Target, a DUF1795 domain-containing protein from Alteromonas: MMLRFMWCAVLLVLSQSASAYDFGSGDIKVPEGFEGPVMKAPSEAFSAVGFTRRHDDSDKSTLLQLTVFTPPNGIPELNQARQIAFSKQYLMQFLEGVKRRRDNFSTSAIETVSIDGVPAVRISWNGRSTENNVELYGEMYCMIYQQQLLSFHVQDFTDLDAAGYEAARSAVMAIAFD

Starting binder, a 66-residue minibinder: MSKIEKMFEIAIIAQEIIYDYLHEKYEREANGEEEDEEEEEEKEEKVLTALEILEKLLKILFGSNS

Predicted structure:
Amino acid sequence: MMLRFMWCAVLLVLSQSASAYDFGSGDIKVPEGFEGPVMKAPSEAFSAVGFTRRHDDSDKSTLLQLTVFTPPNGIPELNQARQIAFSKQYLMQFLEGVKRRRDNFSTSAIETVSIDGVPAVRISWNGRSTENNVELYGEMYCMIYQQQLLSFHVQDFTDLDAAGYEAARSAVMAIAFD
Amino acid sequence: MSKIEKMFEIAIIAQEIIYDYLHEKYEREANGEEEDEEEEEEKEEKVLTALEILEKLLKILFGSNS
Repeated sequence: MMLRFMWCAVLLVLSQSASAYDFGSGDIKVPEGFEGPVMKAPSEAFSAVGFTRRHDDSDKSTLLQLTVFTPPNGIPELNQARQIAFSKQYLMQFLEGVKRRRDNFSTSAIETVSIDGVPAVRISWNGRSTENNVELYGEMYCMIYQQQLLSFHVQDFTDLDAAGYEAARSAVMAIAFD
Repeated sequence: MSKIEKMFEIAIIAQEIIYDYLHEKYEREANGEEEDEEEEEEKEEKVLTALEILEKLLKILFGSNS
């Protein structure tokens, strides 16, 4: 009986590596060349994963990051205006983390977009790493869906090709929700 | 502050902890830096412990059925 349960768990893990990453309320098709996920022991309320794609002939990588917040009794029902307002607040806090590590930090305006029919907010940024002075750029998304607060972040190096960055951006915009 | 605003404030704290950890991890990898596996496990354990504390706080403040 327990051996059958263990075999089912192993099969699910193997299946999970085949085509997409399931973050609970939906899935993202991880683009070609991205390695991951870096899985943490799941918390019931907080999870995060990252995927990286190395640039040709370089140790530098494009980063795709997902964070999921799932409160114990879910998020109370919110009208769309409140969903957008809380998503903006969450986005700005995420942005403050990025800003702390950058000189010459600049951003776009916050933009409301739709991902699989669900409103999200996004912002792009540019900055120079305080650690090694390389120029970086990225884009952050935040949204609320089915009692989860979701964030997605893509980051890359300004002086390298944008293929990985654009593939990751496209993957975020192509997320399918359950 | 309303109940939902307090809930999201806790989410903001948790998100910052997660971002700082993952960002440091991936930025070191992108710079080609080698990492001590024992030190990395200690950093990860601290992050997971902090998230566990925030989860317990959520359950105390918002996890009842009443």

The target's site combines a strand surface bearing Phe46 and Phe69, a helical wall running from Phe86 to Arg101, and surrounding loops. The binder meets it with two helices, the first making most of the contacts. All structures and binding effects here are computed predictions, not measurements.

## Variant 1: A30G

Binder Ala30, late in the first helix, rests against the target's Lys60 and Phe157. Is A30G a predicted gain, a loss, or neutral for binding?

Prediction: A gain, and this variant becomes the incumbent. Gly30 only grazes target Asp59 and Lys60, but binder Tyr19 gains hydrogen bonds to target Arg102 and Gln155, while binder Glu24 loses its salt bridge to target Arg101. Removing the methyl group may let the helix settle differently.

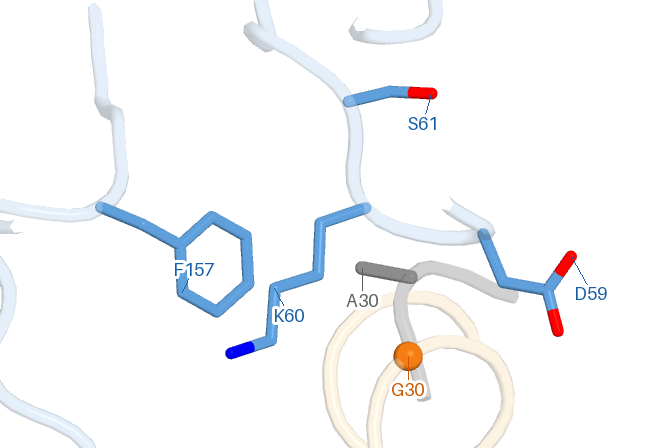
A30G beside target Asp59, Lys60, Ser61 and Phe157, with the old side chain gray, the new one orange and target residues blue. Throughout, dashed lines are the polar contacts of just the one model drawn; the text counts only contacts that most of the models share.

## Variant 2: Y19W

Besides making those hydrogen bonds, binder Tyr19 lies against the target's Phe94, Val98 and His153. If Y19W were the only difference from the incumbent, would modelled binding remain the same?

Prediction: No, it would decrease. Trp19 keeps only target Val98 and His153. Both hydrogen bonds vanish, suggesting that tyrosine's hydroxyl matters more than a larger ring.

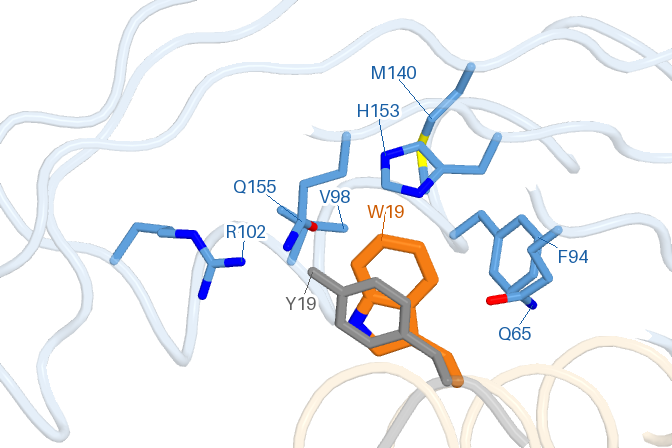
Y19W with target Phe94, Val98, Arg102, His153 and Gln155.

## Variant 3: I4S+F8Y+D20W

In the first helix, binder Ile4 touches target Pro76, Leu78 and Phe86, and binder Phe8 touches target Ile75, Phe86, Ile144 and Leu149. Binder Asp20 pairs with target Arg101. Should we expect I4S+F8Y+D20W to gain binding?

Prediction: No, it loses heavily. No reliable bound arrangement emerges. Added polarity in a greasy patch or the removal of a salt bridge could be responsible.

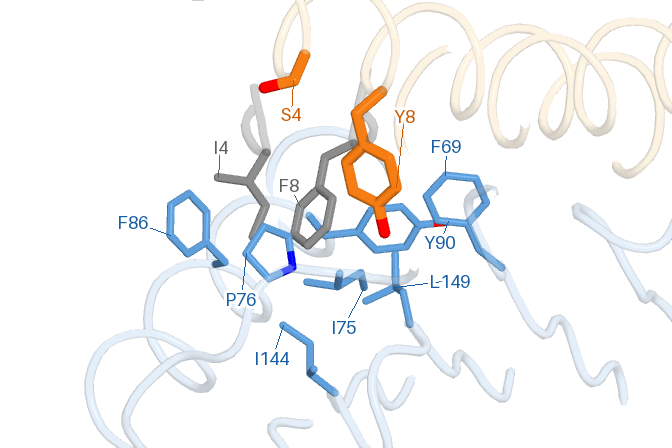
F8Y and I4S, overlaid on the earlier design's pose, near target Ile75, Pro76 and Phe86.

## Variant 4: F8R

Binder Phe8 sits among the target's hydrophobic Ile75, Phe86, Ile144 and Leu149. What does F8R do to computed binding?

Prediction: It impairs binding severely. The binder's placement becomes uncertain, probably because these neighbours cannot compensate a buried charge.

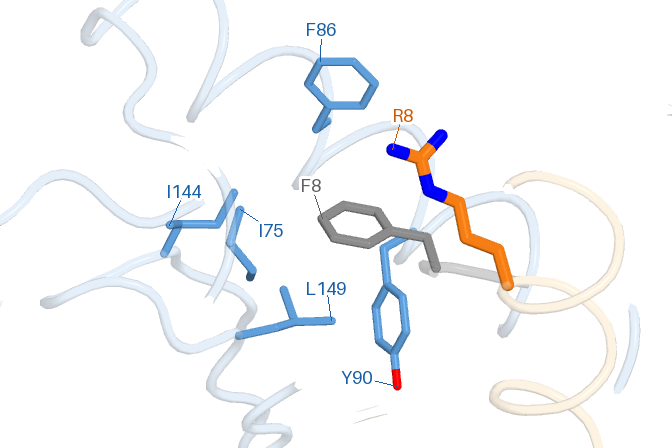
F8R, overlaid on the earlier design's pose, among target Ile75, Phe86, Ile144 and Leu149.

## Variant 5: I4Y

Binder Ile4 nestles against the target's Pro76, Leu78 and Phe86. Is I4Y likely to improve, impair or maintain binding?

Prediction: It likely impairs binding greatly. With no dependable docking to inspect, we can only infer that tyrosine is too long or too polar for this corner.

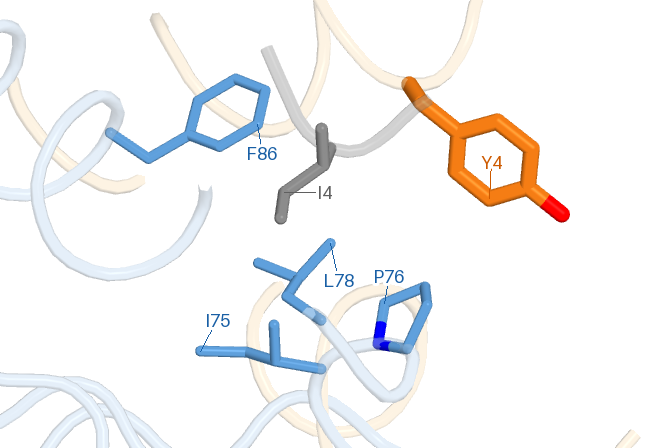
I4Y, overlaid on the earlier design's pose, near target Pro76, Leu78 and Phe86.

## Variant 6: D20G+E33Q+E55P

Binder Asp20 pairs with target Arg101, while binder Glu33, in a loop, has no steady partner. Glu55, in the binder's second helix, hydrogen-bonds to target Ser43 and the backbone of target Glu44 and Ala45. With D20G+E33Q+E55P, is the binder expected to become less sticky?

Prediction: Yes, far less sticky. The complex is no longer well defined. Glycine and proline can both destabilize helices, and here they also remove polar anchors, though neither is tested alone.

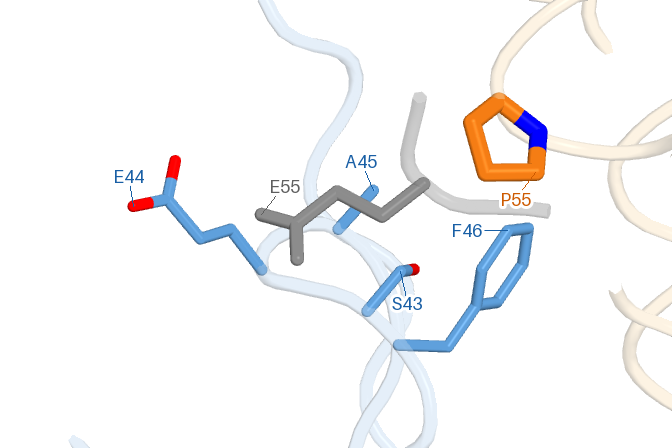
E55P beside target Ser43, Glu44, Ala45 and Phe46.

## Variant 7: F8Y

Return to binder Phe8, in the target's pocket around Ile75 and Leu149. Would you label F8Y alone a predicted gain, a loss, or neutral?

Prediction: A large loss. One added hydroxyl leaves the binder without a convincing placement, suggesting that the pocket resists extra polarity or length. This replacement could suffice to explain variant 3.

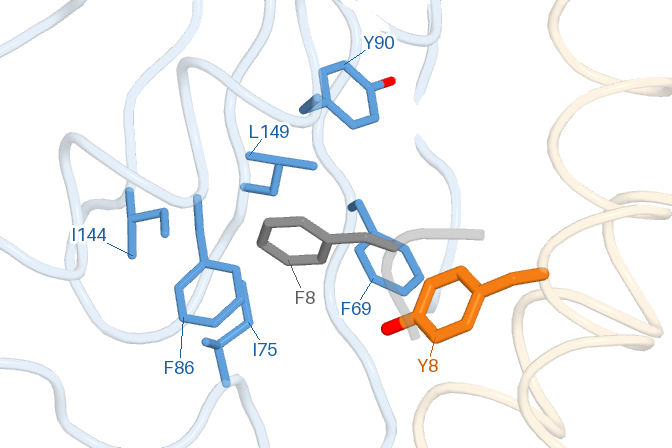
F8Y, overlaid on the earlier design's pose, among target Ile75, Phe86, Ile144 and Leu149.

## Variant 8: E5K+A14Q+L48M

Binder Glu5 brushes target Phe86 and Gln89, binder Ala14 meets target Phe46, and binder Leu48 touches target Pro42. If E5K+A14Q+L48M were the only difference, would modelled binding hold steady?

Prediction: No, it would fall sharply. No trustworthy complex results. Glutamine may crowd the target's Phe46 ring, but the other replacements cannot be cleared.

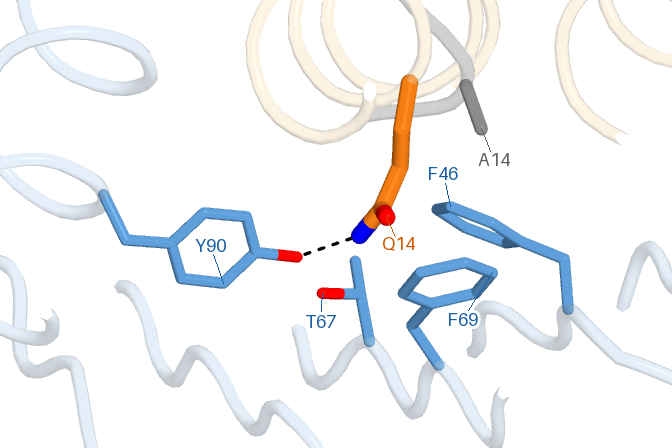
A14Q near target Phe46, Thr67, Phe69 and Tyr90.

## Variant 9: E16D+E52R+L54W

Binder Glu16 lies against target Phe94. In the binder's second helix, Glu52 has no lasting target contact and Leu54 leans on target Phe46. Should E16D+E52R+L54W count as a predicted gain of binding?

Prediction: No, it loses binding. The docking is uncertain. Tryptophan might overfill the space beside target Phe46, although this combination cannot establish that.

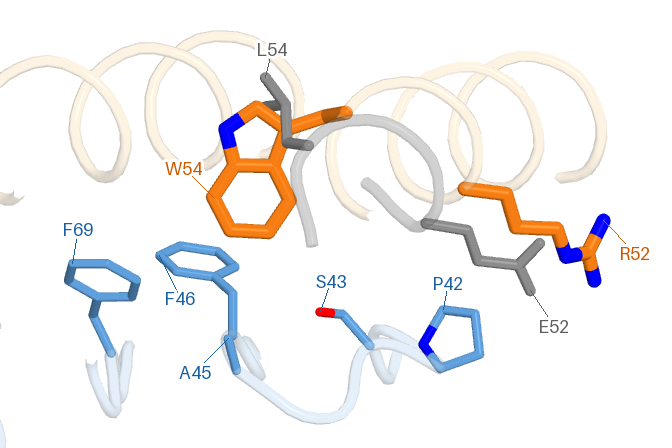
L54W and E52R near target Pro42, Ser43, Phe46 and Phe69.

## Variant 10: F8L

The incumbent still has Phe8 against the target's Ile75, Phe86, Ile144 and Leu149. How does F8L affect computed binding?

Prediction: It enhances binding greatly, giving a new incumbent. Leu8 touches target Phe86 and Tyr90. Binder Lys3 and Met7 gain contact with target Pro76, and binder Ile12 with target Phe94. Leucine is nonpolar, unlike arginine and tyrosine, and smaller than phenylalanine, so it plausibly lets the helix seat better.

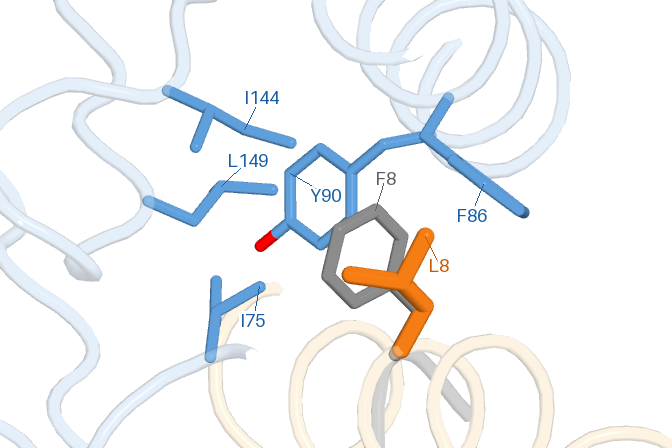
F8L among target Ile75, Phe86, Tyr90, Ile144 and Leu149.

## Variant 11: G32H

Gly32, in the binder's connecting loop, just skims target Asp59. Would you estimate that G32H improves, impairs or maintains binding?

Prediction: It likely impairs binding. His32 finds no steady partner, though binder Glu29 now touches target Lys60. The contacts do not explain the loss; perhaps the turn needs glycine's flexibility.

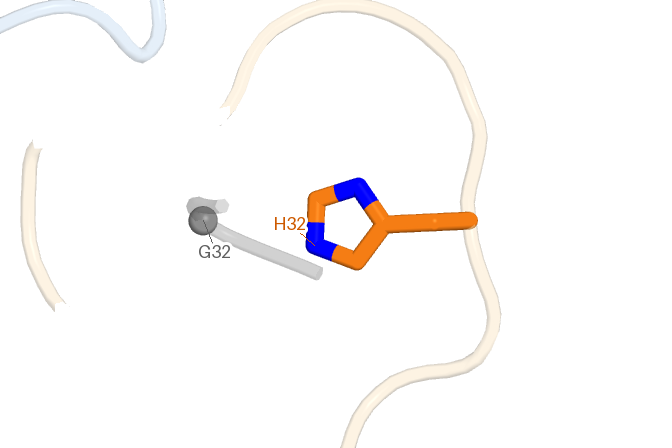
G32H, with the old binder overlaid on the new pose and no target residue close enough to draw.

## Variant 12: H23D+Y26W+E55D

Binder His23 grazes target Arg101, Arg102 and Gln155, and binder Tyr26 touches target Val38 and Thr52. Binder Glu55 hydrogen-bonds to the target's Ser43 loop, close to the like charge of target Glu44. Is H23D+Y26W+E55D expected to make the binder less sticky?

Prediction: No, it becomes stickier and takes over as incumbent. Asp23 forms salt bridges with both target arginines and a hydrogen bond with target Gln155. Trp26 hydrogen-bonds to target Ser61 and lies against target Leu63, Leu136 and Phe157. The shorter Asp55 keeps its hydrogen bonds without the close repulsion. Each could help, but their shares are unknown.

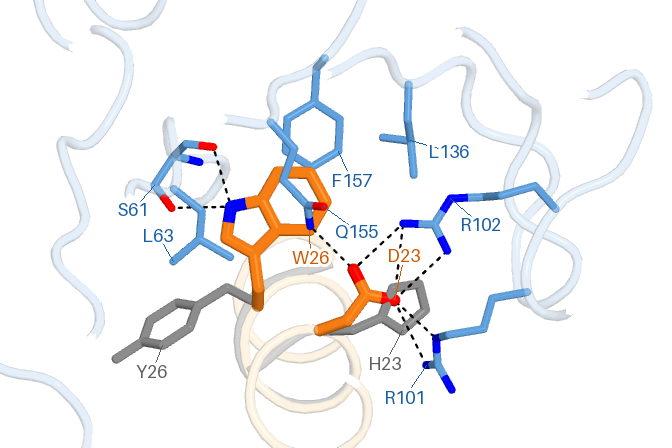
Y26W and H23D with target Ser61, Leu63, Arg101, Arg102, Gln155 and Phe157.

## Variant 13: I12V+L22F+E29K

Binder Ile12 touches target Tyr90, Gln93 and Phe94, binder Leu22 meets target Met39 and Gln65, and binder Glu29 skims target Asp59. Is I12V+L22F+E29K a predicted gain, a loss, or neutral?

Prediction: A loss. Phe22 reaches more of the target, including Val38 and Leu63, and Lys29 stays peripheral. However, Val12 loses target Phe94, and binder Trp26 loses a hydrogen bond to target Ser61. Broader contact in one place may come at the expense of fit elsewhere.

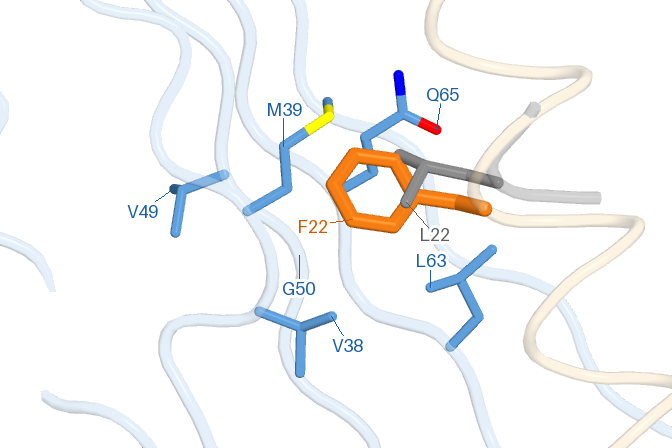
L22F near target Val38, Met39, Leu63 and Gln65.

## Variant 14: A11G+Q15H+E27Q

Binder Ala11 rests on target Phe69, and binder Gln15 hydrogen-bonds to target Thr67 and Ser151. Binder Glu27 pairs with target Arg102 and hydrogen-bonds to target Ser129. With A11G+Q15H+E27Q, would modelled binding stay the same?

Prediction: No, it would drop steeply. Gly11 hardly reaches target Phe69, His15 loses the hydrogen bond to target Thr67, and Gln27 loses the salt bridge. Glycine may leave a cavity and loosen the helix, but all three changes are candidates.

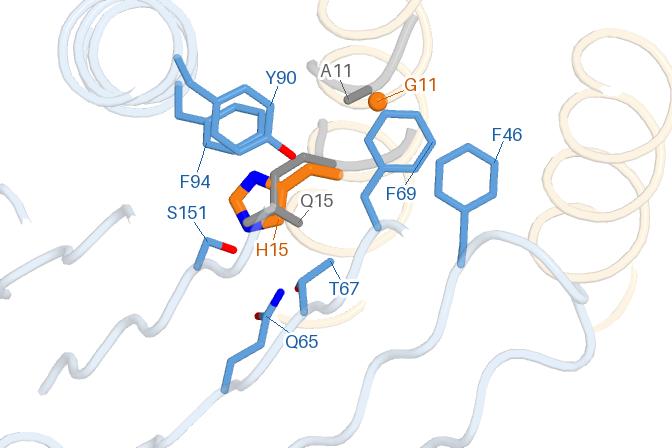
Q15H and A11G near target Phe46, Thr67, Phe69, Tyr90 and Ser151.

## Variant 15: Q15H+W26Q+N31R

Binder Gln15 bonds to target Thr67 and Ser151, binder Trp26 spreads from target Ser61 to Phe157, and binder Asn31 hydrogen-bonds to target Asn132. Should we expect Q15H+W26Q+N31R to gain binding?

Prediction: No, it is about neutral, and the incumbent stays. His15 hydrogen-bonds to target Tyr90, and Arg31 rests against target Asn132. Gln26 still touches target Leu63 and Phe157 and hydrogen-bonds to target Gln155. New polar contacts may offset the missing ring.

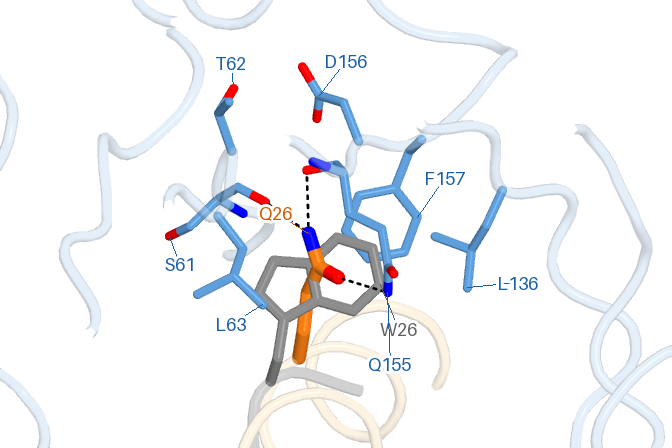
W26Q among target Ser61, Leu63, Leu136, Gln155 and Phe157.

## Variant 16: Q15H

Binder Gln15 bonds to target Thr67 and Ser151 while lying against target Tyr90 and Phe94. What does Q15H alone do to computed binding?

Prediction: It leaves binding essentially unchanged and is not kept. His15 stays against target Thr67 and Phe94 and hydrogen-bonds to target Tyr90 instead, apparently an even trade.

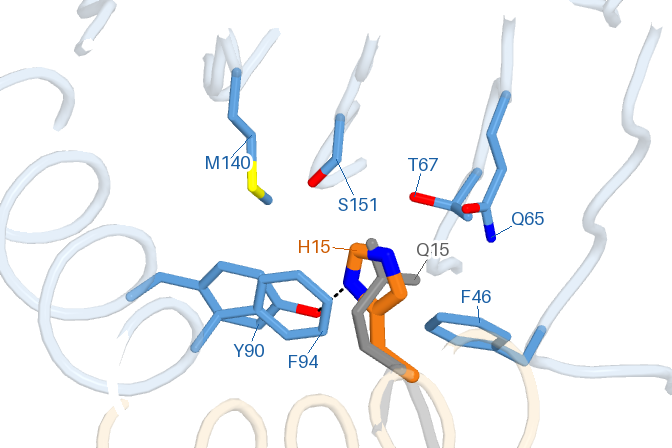
Q15H near target Thr67, Tyr90, Phe94 and Ser151.

## Variant 17: E27Q

Binder Glu27 engages the target's Arg102 and Ser129. Is E27Q alone likely to improve, impair or maintain binding?

Prediction: It likely maintains binding, and the incumbent stands. Gln27 keeps the hydrogen bond to target Ser129, so the salt bridge seems dispensable. With Q15H also neutral alone, suspicion in variant 14 falls on A11G, though a combined effect remains possible.

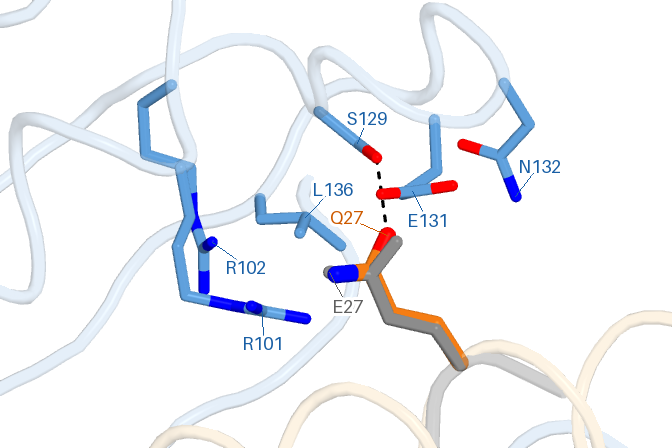
E27Q near target Arg102, Ser129 and Asn132.

## What the predictions favor

The best design comes from variant 12 and carries F8L+H23D+Y26W+A30G+E55D. It is predicted to bind far better than the start.

Final binder: MSKIEKMLEIAIIAQEIIYDYLDEKWEREGNGEEEDEEEEEEKEEKVLTALEILDKLLKILFGSNS

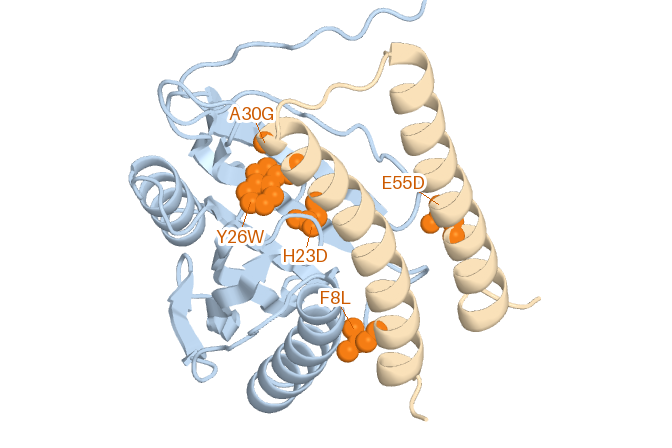
The final complex, with the target pale blue, the binder pale orange and side chains that differ from the start as orange spheres.

Near the target's Phe86, Tyr90 and Phe69, the predictions favor compact nonpolar binder side chains: leucine at 8 above all, isoleucine at 4 and probably alanine at 11. Binder Ala14, Leu51, Leu54 and Leu58 cover target Phe46, though none is tested alone.

Farther along the binder, they favor a hydrogen-bonding residue at 15, tyrosine at 19 and glycine at 30 and 32. Asp23 facing the target's Arg101 and Arg102, Trp26 beside its Phe157 and Asp55 at its Ser43 loop are favored as a set. Binder position 27 needs no charge, and 26 accepts glutamine in one combination.

The modelled outcomes argue against tyrosine at binder positions 4 or 8, arginine at 8 and tryptophan at 19. More tentatively, they discourage glycine or proline in mid-helix and added bulk against the target's Phe46.